The target is a Fis family regulatory protein from Dethiosulfatibacter aminovorans, of which the sequence used here may represent a single domain. Its binding site is largely helical and mixes charged and polar side chains with hydrophobic ones. The binder is an 89-residue helical minibinder.

Target sequence: MKASWKLLSDMEDIIINRIMPLREAREMLERELITRAMEEAGSTYKAARLLKVSQATVARKSKKYQDDILTS

Starting binder sequence: SEEDRRRIAKALDAVRFILAKGGSEEIKRLVARIDDPERGLRLFVDWAVREKVNPKLVRFLEREMRSMSPEVLRELARRFLATIRRLAQ

This is the structural model for those sequences.
């Protein structure tokens, strides 16, 4: 393995396989990050700390994505 | 089919949001030990109903499960159990 300080640039936290509408990409990423943070943290306050956003933002986005499941 | 895959994905999203509520650690441990995925899914849904965890999503999940063919339901249950076991680690 070519281990070096440059190897950090080879770590891929996000992979883009195709060009897609920007709004869709933002929503996909947001939904997954919020879901994982809630799974890890178990509360919106702790999830907000993990995501470095306000608790109100996590609560609102989480509800939005739950409601999206119900409507489509 | 592609529609079946989308339905399973939505049902799994509902499961993940239901699990993200506090108080789910015990049910994750209990379900993770069940060998039959469909029994595990049933146990999870029964728990969510009794505990009144996110009732709208639980009702949605129940509705989807009732409308799924046996083959689609088995695939949902398999994916559900894999998800639970990952989260219980």
């Amino acid at each position: 393995m070519k281990a070096s300080w440059k190897l950090l640039s080879d770590m891929e936290d996000i992979i883009i396989n195709r060009i897609m509408p920007l709004r869709e990409a933002r929503e996909m990423l947001e939904r997954e990050l919020i879901t994982r943070a809630m799974e890890e943290a178990g509360s919106t306050y702790k999830a907000a700390r993990l995501l470095k956003v306000s608790q109100a933002t996590v609560a609102r986005k989480s509800k939005k994505y739950q409601d999206d499941i119900l409507t489509s | 089919s592609e529609e079946d895959r989308r339905r399973i994905a939505k049902a799994l999203d509902a499961v993940r949001f239901i699990l993200a509520k506090g108080g789910s650690e015990e049910i994750k441990r209990l379900v993770a030990r069940i060998d039959d995925p469909e029994r595990g899914l049933r146990l999870f849904v029964d728990w969510a109903v009794r505990e009144k965890v996110n009732p709208k999503l639980v009702r949605f999940l129940e509705r989807e499960m009732r409308s799924m063919s046996p083959e689609v339901l088995r695939e949902l249950a398999r994916r559900f159990l894999a998800t639970i076991r990952r989260l219980a680690q």

Every structure and outcome described here reflects a computational prediction of the interface, and none is an experimental measurement.

The starting design engages the site mainly through helices 1 and 4. Helix 1 meets target residues E32, T35, M38 and E39 on one side and Y65, Q66, I69 and S72 on the other, while helix 4 covers target Q66, I69 and L70. From helix 5, binder L87 rests against target E39. Each variant is made from, and compared with, the best design so far, termed the parent sequence. Substitutions always refer to the binder.

The F17M substitution replaces a helix 1 phenylalanine that lies against target Y65, Q66 and I69. Carrying F17M, the binder is predicted to be impaired in binding relative to the parent sequence. The variant cannot be placed reliably on the target, so its contacts are unknown. A flexible methionine may be a poor replacement for the broad, rigid ring that spans these residues.

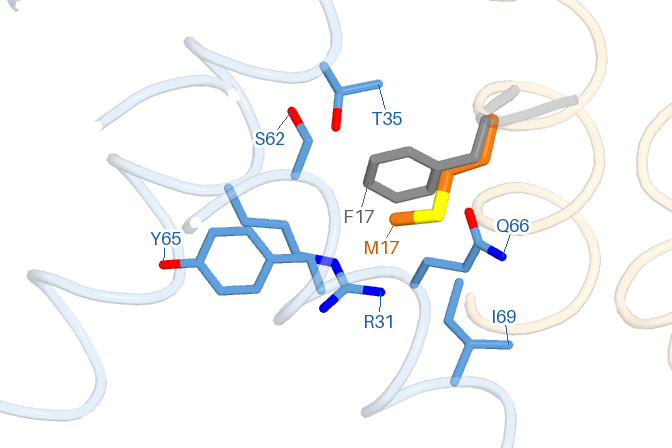
Close-up of F17M, with the old side chain in gray, the new one in orange, and target R31, T35, S62, Y65, Q66 and I69 in blue. Only one of the repeated predictions is pictured each time, with dashes for its possible hydrogen bonds; the text goes by what most predictions agree on, which may be fewer bonds.

The R16T/L57W variant alters both main helices. Binder R16 forms salt bridges with target E32 and E39 and leans on T35, close to the like-charged R36, while binder L57 nestles among target Q66, I69 and L70. The predicted affinity, set against the parent sequence, comes out far behind, and no dependable bound arrangement emerges. Threonine cannot form the salt bridges and tryptophan may be too large, but their effects cannot be separated here.

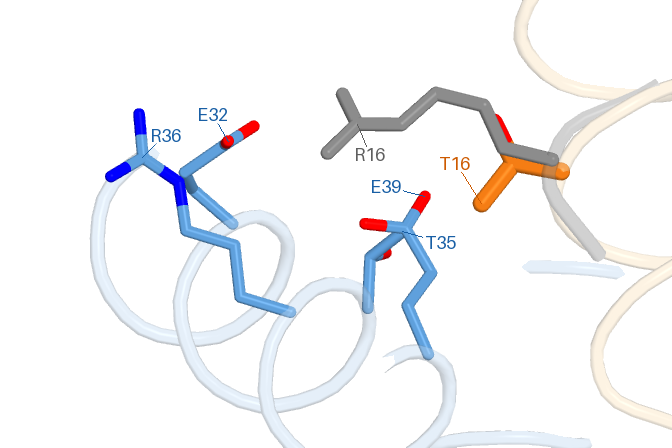
R16T, overlaid on the earlier design's pose, with target E32, T35, R36 and E39.

R16L changes only the arginine that pairs with target E32 and E39. In the modelled complex, this is an affinity-reducing substitution, and the binder's position becomes uncertain. Leucine retains hydrocarbon bulk but has no charge, which suggests that the acidic pair favors a long, positive side chain despite the nearby target R36.

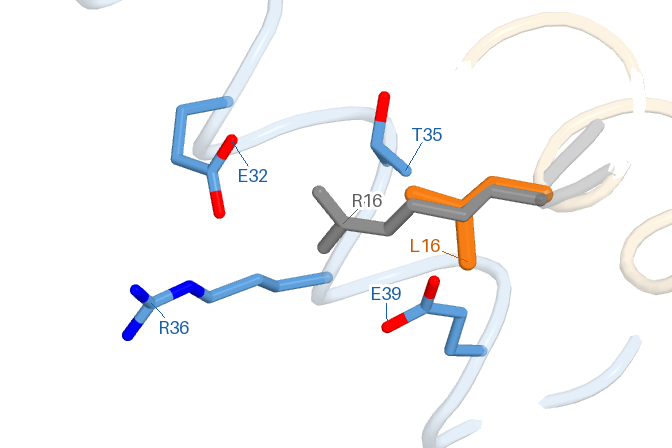
R16L, overlaid on the earlier design's pose, beside target E32, T35, R36 and E39.

L57Y exchanges the helix 4 leucine in contact with target Q66, I69 and L70 for tyrosine. With this substitution, the binder is expected to be greatly impaired in binding relative to the parent sequence. No trustworthy complex is obtained. Both variants with a large aromatic residue at position 57 fare very poorly, so the space probably suits a compact aliphatic side chain.

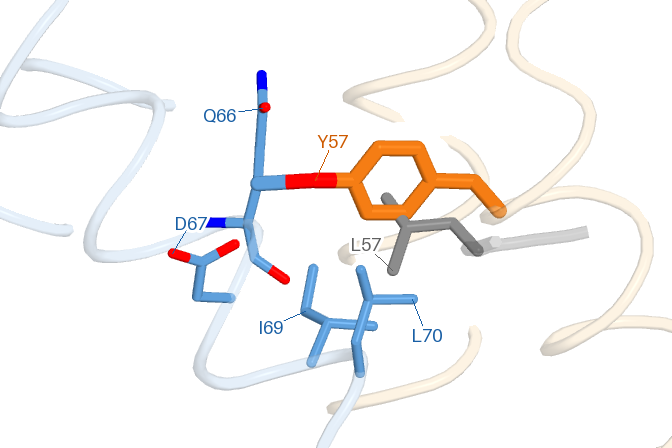
L57Y with target Q66, D67, I69 and L70.

D13G/S67G removes two side chains: that of D13, which touches target I69 from helix 1, and that of S67, which has no persistent target contact from helix 4. Computed affinity comes out about even with the parent sequence, which is retained. G13 only grazes target I69, G67 remains out of contact, and binder K10 loses its packing against I69. The aspartate therefore seems to contribute little, although compensation between the substitutions is possible.

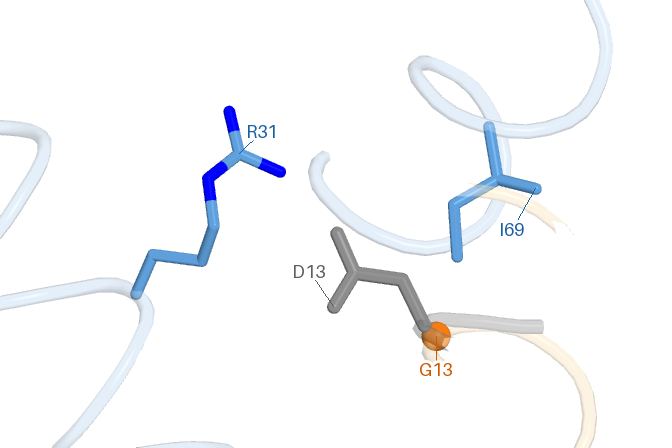
D13G with target R31 and I69.

A14V enlarges a helix 1 alanine that makes only glancing contact with target I69. For the binder in complex with the target, the substitution is predicted to reduce affinity. The binding geometry is left unresolved, so no new contacts explain the result. The branched valine may crowd its neighbors, and it is also less favorable in a helix than alanine.

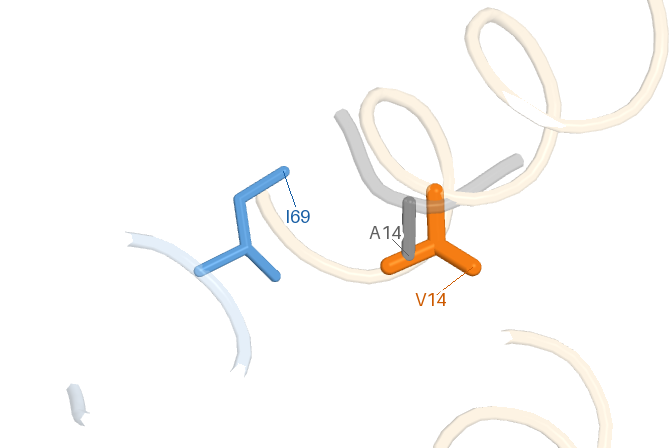
A14V with target I69.

A20G removes the helix 1 methyl group that rests on target M38. Carrying A20G, the binder is essentially unchanged in predicted binding, and the parent sequence stays in place. G20 lightly brushes target M38, E39, G42 and S43, and binder G22 gains a backbone-to-backbone hydrogen bond with target G42. A closer backbone approach may offset the lost packing.

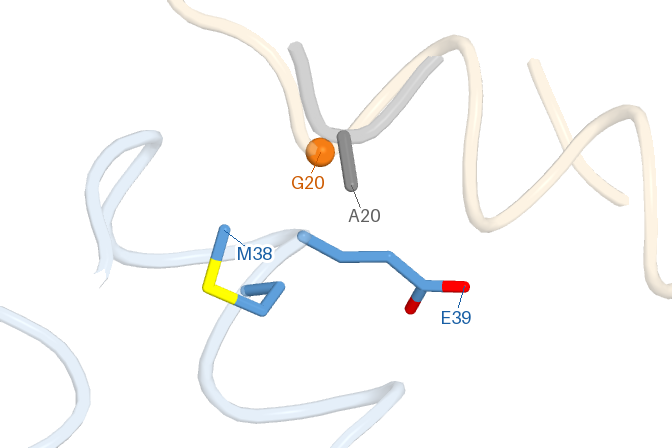
A20G with target M38 and E39.

D13W places tryptophan at the helix 1 position where aspartate contacts target I69. The modelled affinity of this variant, set against the parent sequence, comes out far ahead. W13 keeps the contact with I69 and extends across target R31, E32 and T35. Binder F17 also gains contact with target R31, while binder K10 ceases to pack against target S72. The indole probably buries surface that neither aspartate nor glycine can reach, linking the two sides of the site. The D13W variant becomes the parent sequence.

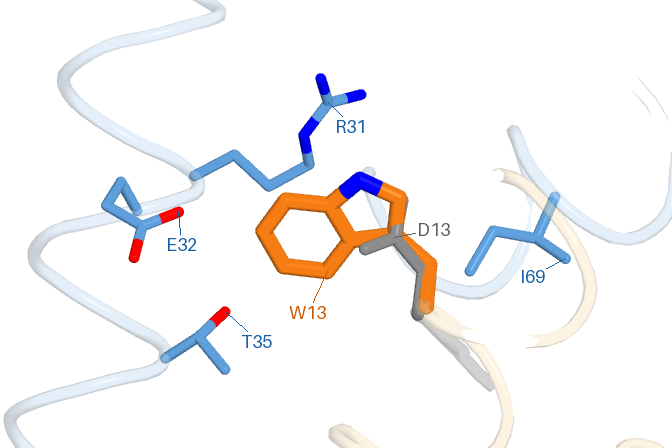
D13W with target R31, E32, T35 and I69.

T83Y replaces a helix 5 threonine that has no sustained contact with the target. In the computed complex, it is an affinity-reducing substitution and is not kept. Y83 does form a hydrogen bond with target E39, so the contacts do not explain the decline. Such a bond may yield little net benefit when both partners could otherwise interact with water.

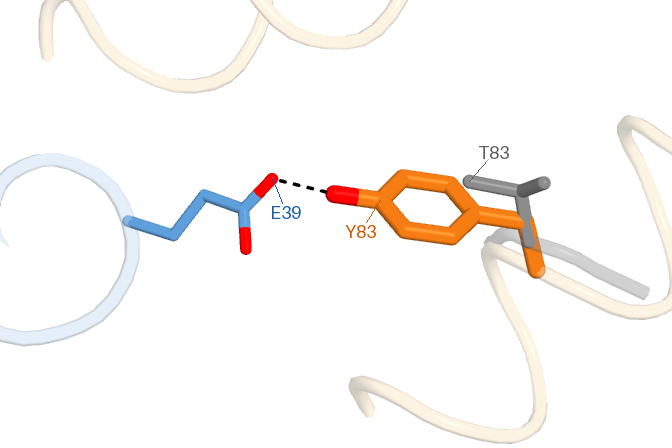
T83Y with target E39.

N54E/F60L changes a loop asparagine that hydrogen-bonds to target Q66 and a helix 4 phenylalanine that covers target I69 and L70. Carrying both substitutions, the binder is predicted to be improved in binding over the parent sequence. E54 retains only marginal contact with Q66, whereas L60 still engages I69 and L70. Binder K10 gains a hydrogen bond to target S72 and gives up its packing on I69. Leucine may fit the hydrophobic patch more comfortably, but neither substitution is tested alone and neither can take the credit. Both join D13W in the parent sequence.

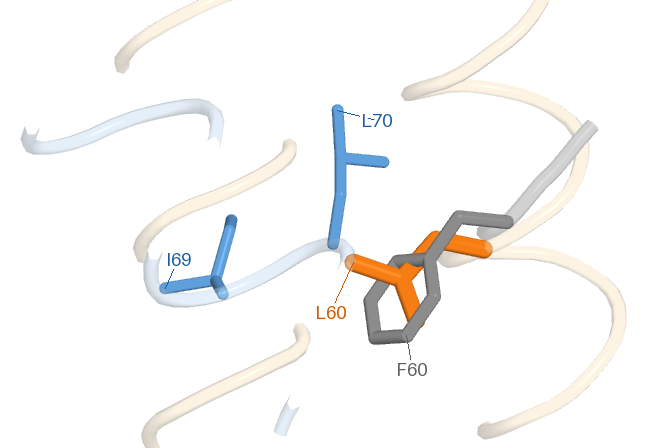
F60L with target I69 and L70.

R63L replaces a helix 4 arginine that does not consistently reach the target. Its expected affinity comes out behind that of the parent sequence, so the arginine stays. L63 makes no lasting contact either, leaving the result unexplained by the interface. The loss of a charge could affect the binder's own helices or its longer-range electrostatics.

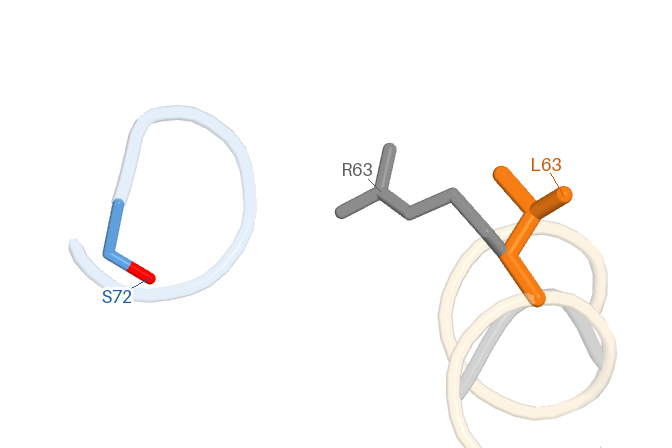
R63L with target S72.

K56I substitutes isoleucine for the helix 4 lysine that lies along target L70. For the complex, this is predicted to be a strongly affinity-reducing change, and it is discarded. The variant has no well-defined placement on the target. Lysine may offer L70 a flexible hydrocarbon stem while keeping its charge in solvent, an arrangement that the shorter, branched isoleucine cannot reproduce.

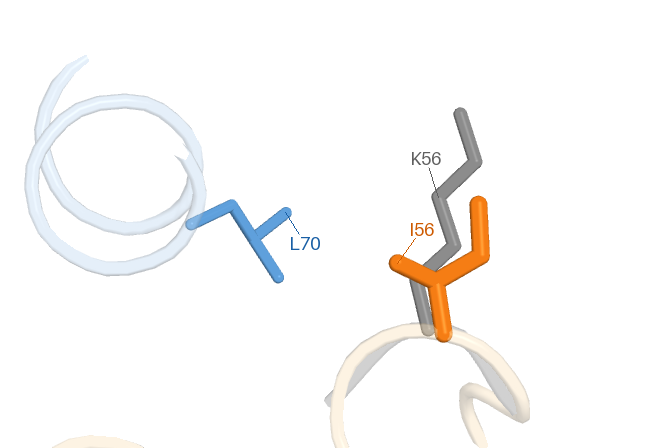
K56I, overlaid on the earlier design's pose, with target L70.

A20G is now introduced into the D13W/N54E/F60L background, again removing the methyl group in contact with target M38. Here the binder is improved in computed binding relative to the parent sequence. G20 skims target M38, E39 and G42, binder R16 adds packing against target E39, and binder F17 trades contact with target R31 for T35. Glycine may let helix 1 settle differently against the site. Since the same substitution is neutral in the starting design, its benefit appears to depend on one or more of the intervening changes. A20G is carried forward.

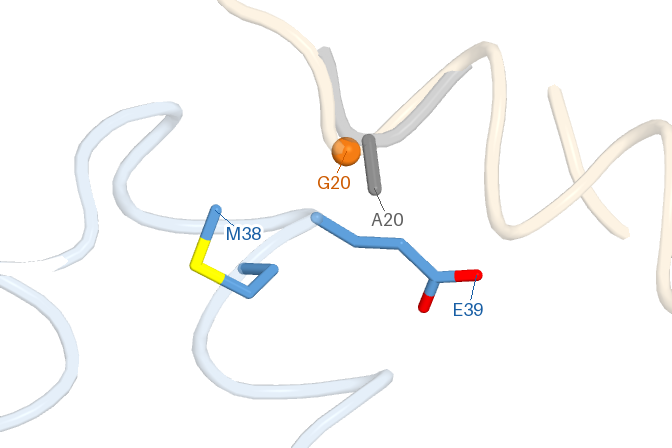
A20G beside target M38 and E39.

L19F puts an aromatic ring at a helix 1 position where leucine has no stable target contact. The predicted affinity of the variant falls far behind that of the parent sequence, which stands. F19 presses against target E39, but this added contact does not by itself account for the loss. The ring might hinder solvation of the carboxylate or disturb the binder's own packing.

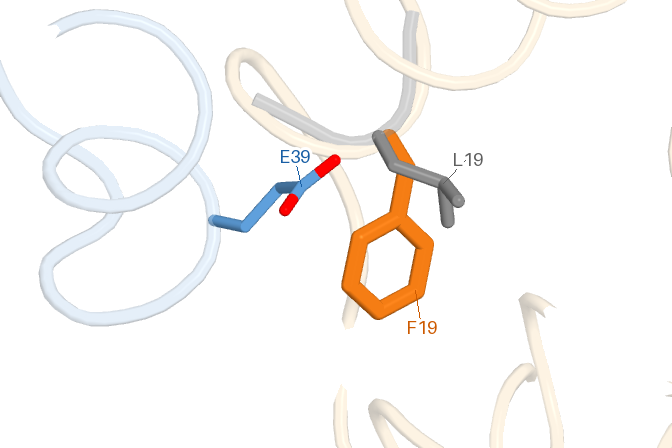
L19F with target E39.

I8V/R39E shortens an isoleucine in binder helix 1 and reverses a charge in binder helix 3, neither residue being in regular contact with the target. The pair is modelled as approximately affinity-neutral and is not adopted. The new side chains also stay clear of the target, which probably explains why they are tolerated together.

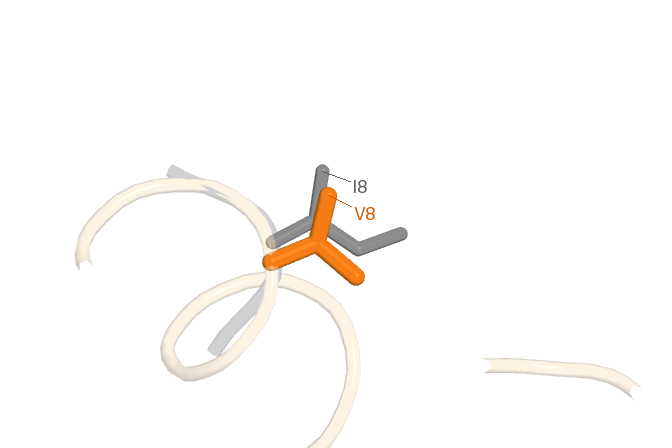
I8V, with no target residue near enough to be drawn.

T83Y is next made in the parent sequence that includes N54E/F60L and A20G, where T83 still lacks a persistent target contact. Carrying T83Y, the binder is about unchanged in predicted binding, and threonine is retained. Y83 both hydrogen-bonds to and lies against target E39, while binder R16 and L87 lose their packing on that residue. Tyrosine seems here to exchange existing contacts for its own, and in neither background does its hydrogen bond bring a net gain.

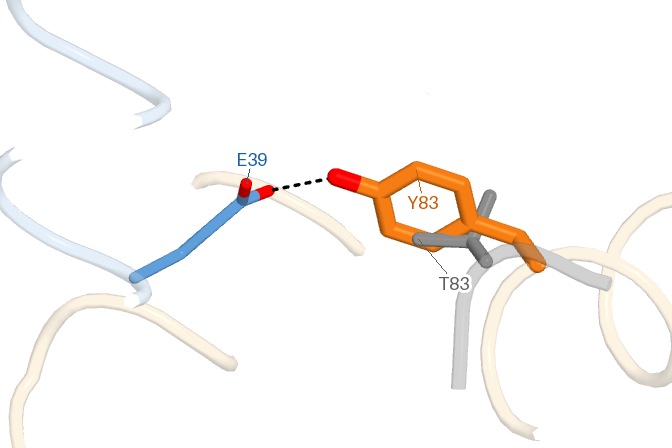
T83Y beside target E39.

V58T introduces a hydroxyl group at a helix 4 valine that does not durably engage the target. Set against the parent sequence, its computed affinity comes out roughly even, and the substitution is not taken up. T58 likewise remains outside the interface, and its similarity in shape to valine probably limits any disturbance.

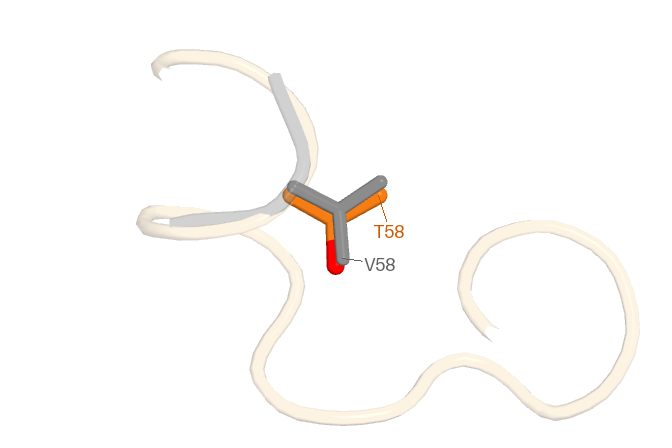
V58T, with no target residue close enough to be shown.

The best design overall is D13W/A20G/N54E/F60L, which has a confidently modelled interface and is predicted to bind far better than the starting design.

Final binder sequence: SEEDRRRIAKALWAVRFILGKGGSEEIKRLVARIDDPERGLRLFVDWAVREKVEPKLVRLLEREMRSMSPEVLRELARRFLATIRRLAQ

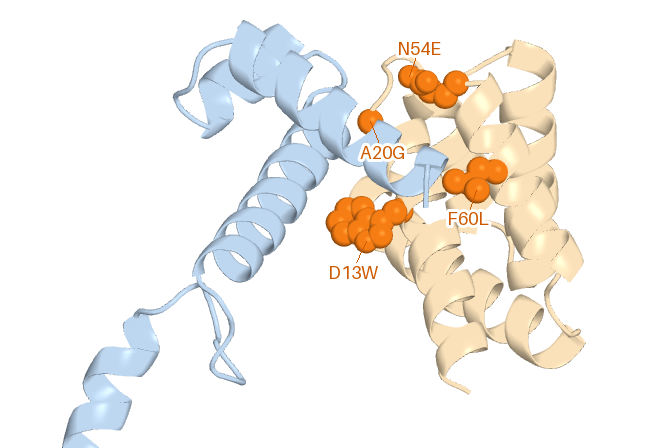
The whole final complex, with the target in pale blue, the binder in pale orange, and side chains that differ from the start as orange spheres.

Taken together, the predictions favor a binder whose helix 1 spans the site with two aromatic residues. Tryptophan at position 13, the source of the largest predicted gain, covers target R31, T35 and I69 in the final complex, and phenylalanine at position 17 covers target T35, Y65, Q66 and I69. Beside them, position 16 is best served by arginine, which pairs with target E32 and E39. Glycine is preferred at position 20, opposite target M38, once the other retained substitutions are present. Binder K10, hydrogen-bonded to target S72, and binder L87, against target E39, line the margins, although neither is varied.

On helix 4, the predictions favor lysine at position 56 against target L70 and leucine at position 57 against target Q66, I69 and L70. Leucine at position 60 completes this patch, with the qualification that it is supported only together with glutamate at position 54. The predictions disfavor a large aromatic residue at 57, isoleucine at 56, methionine at 17, valine at 14, phenylalanine at 19, and leucine in place of arginine at 16 or 63. They also offer no reward for reaching target E39 with an additional aromatic side chain. What they favor is aromatic coverage between target T35 and I69, leucine packing around I69 and L70, and a preserved positive charge between E32 and E39.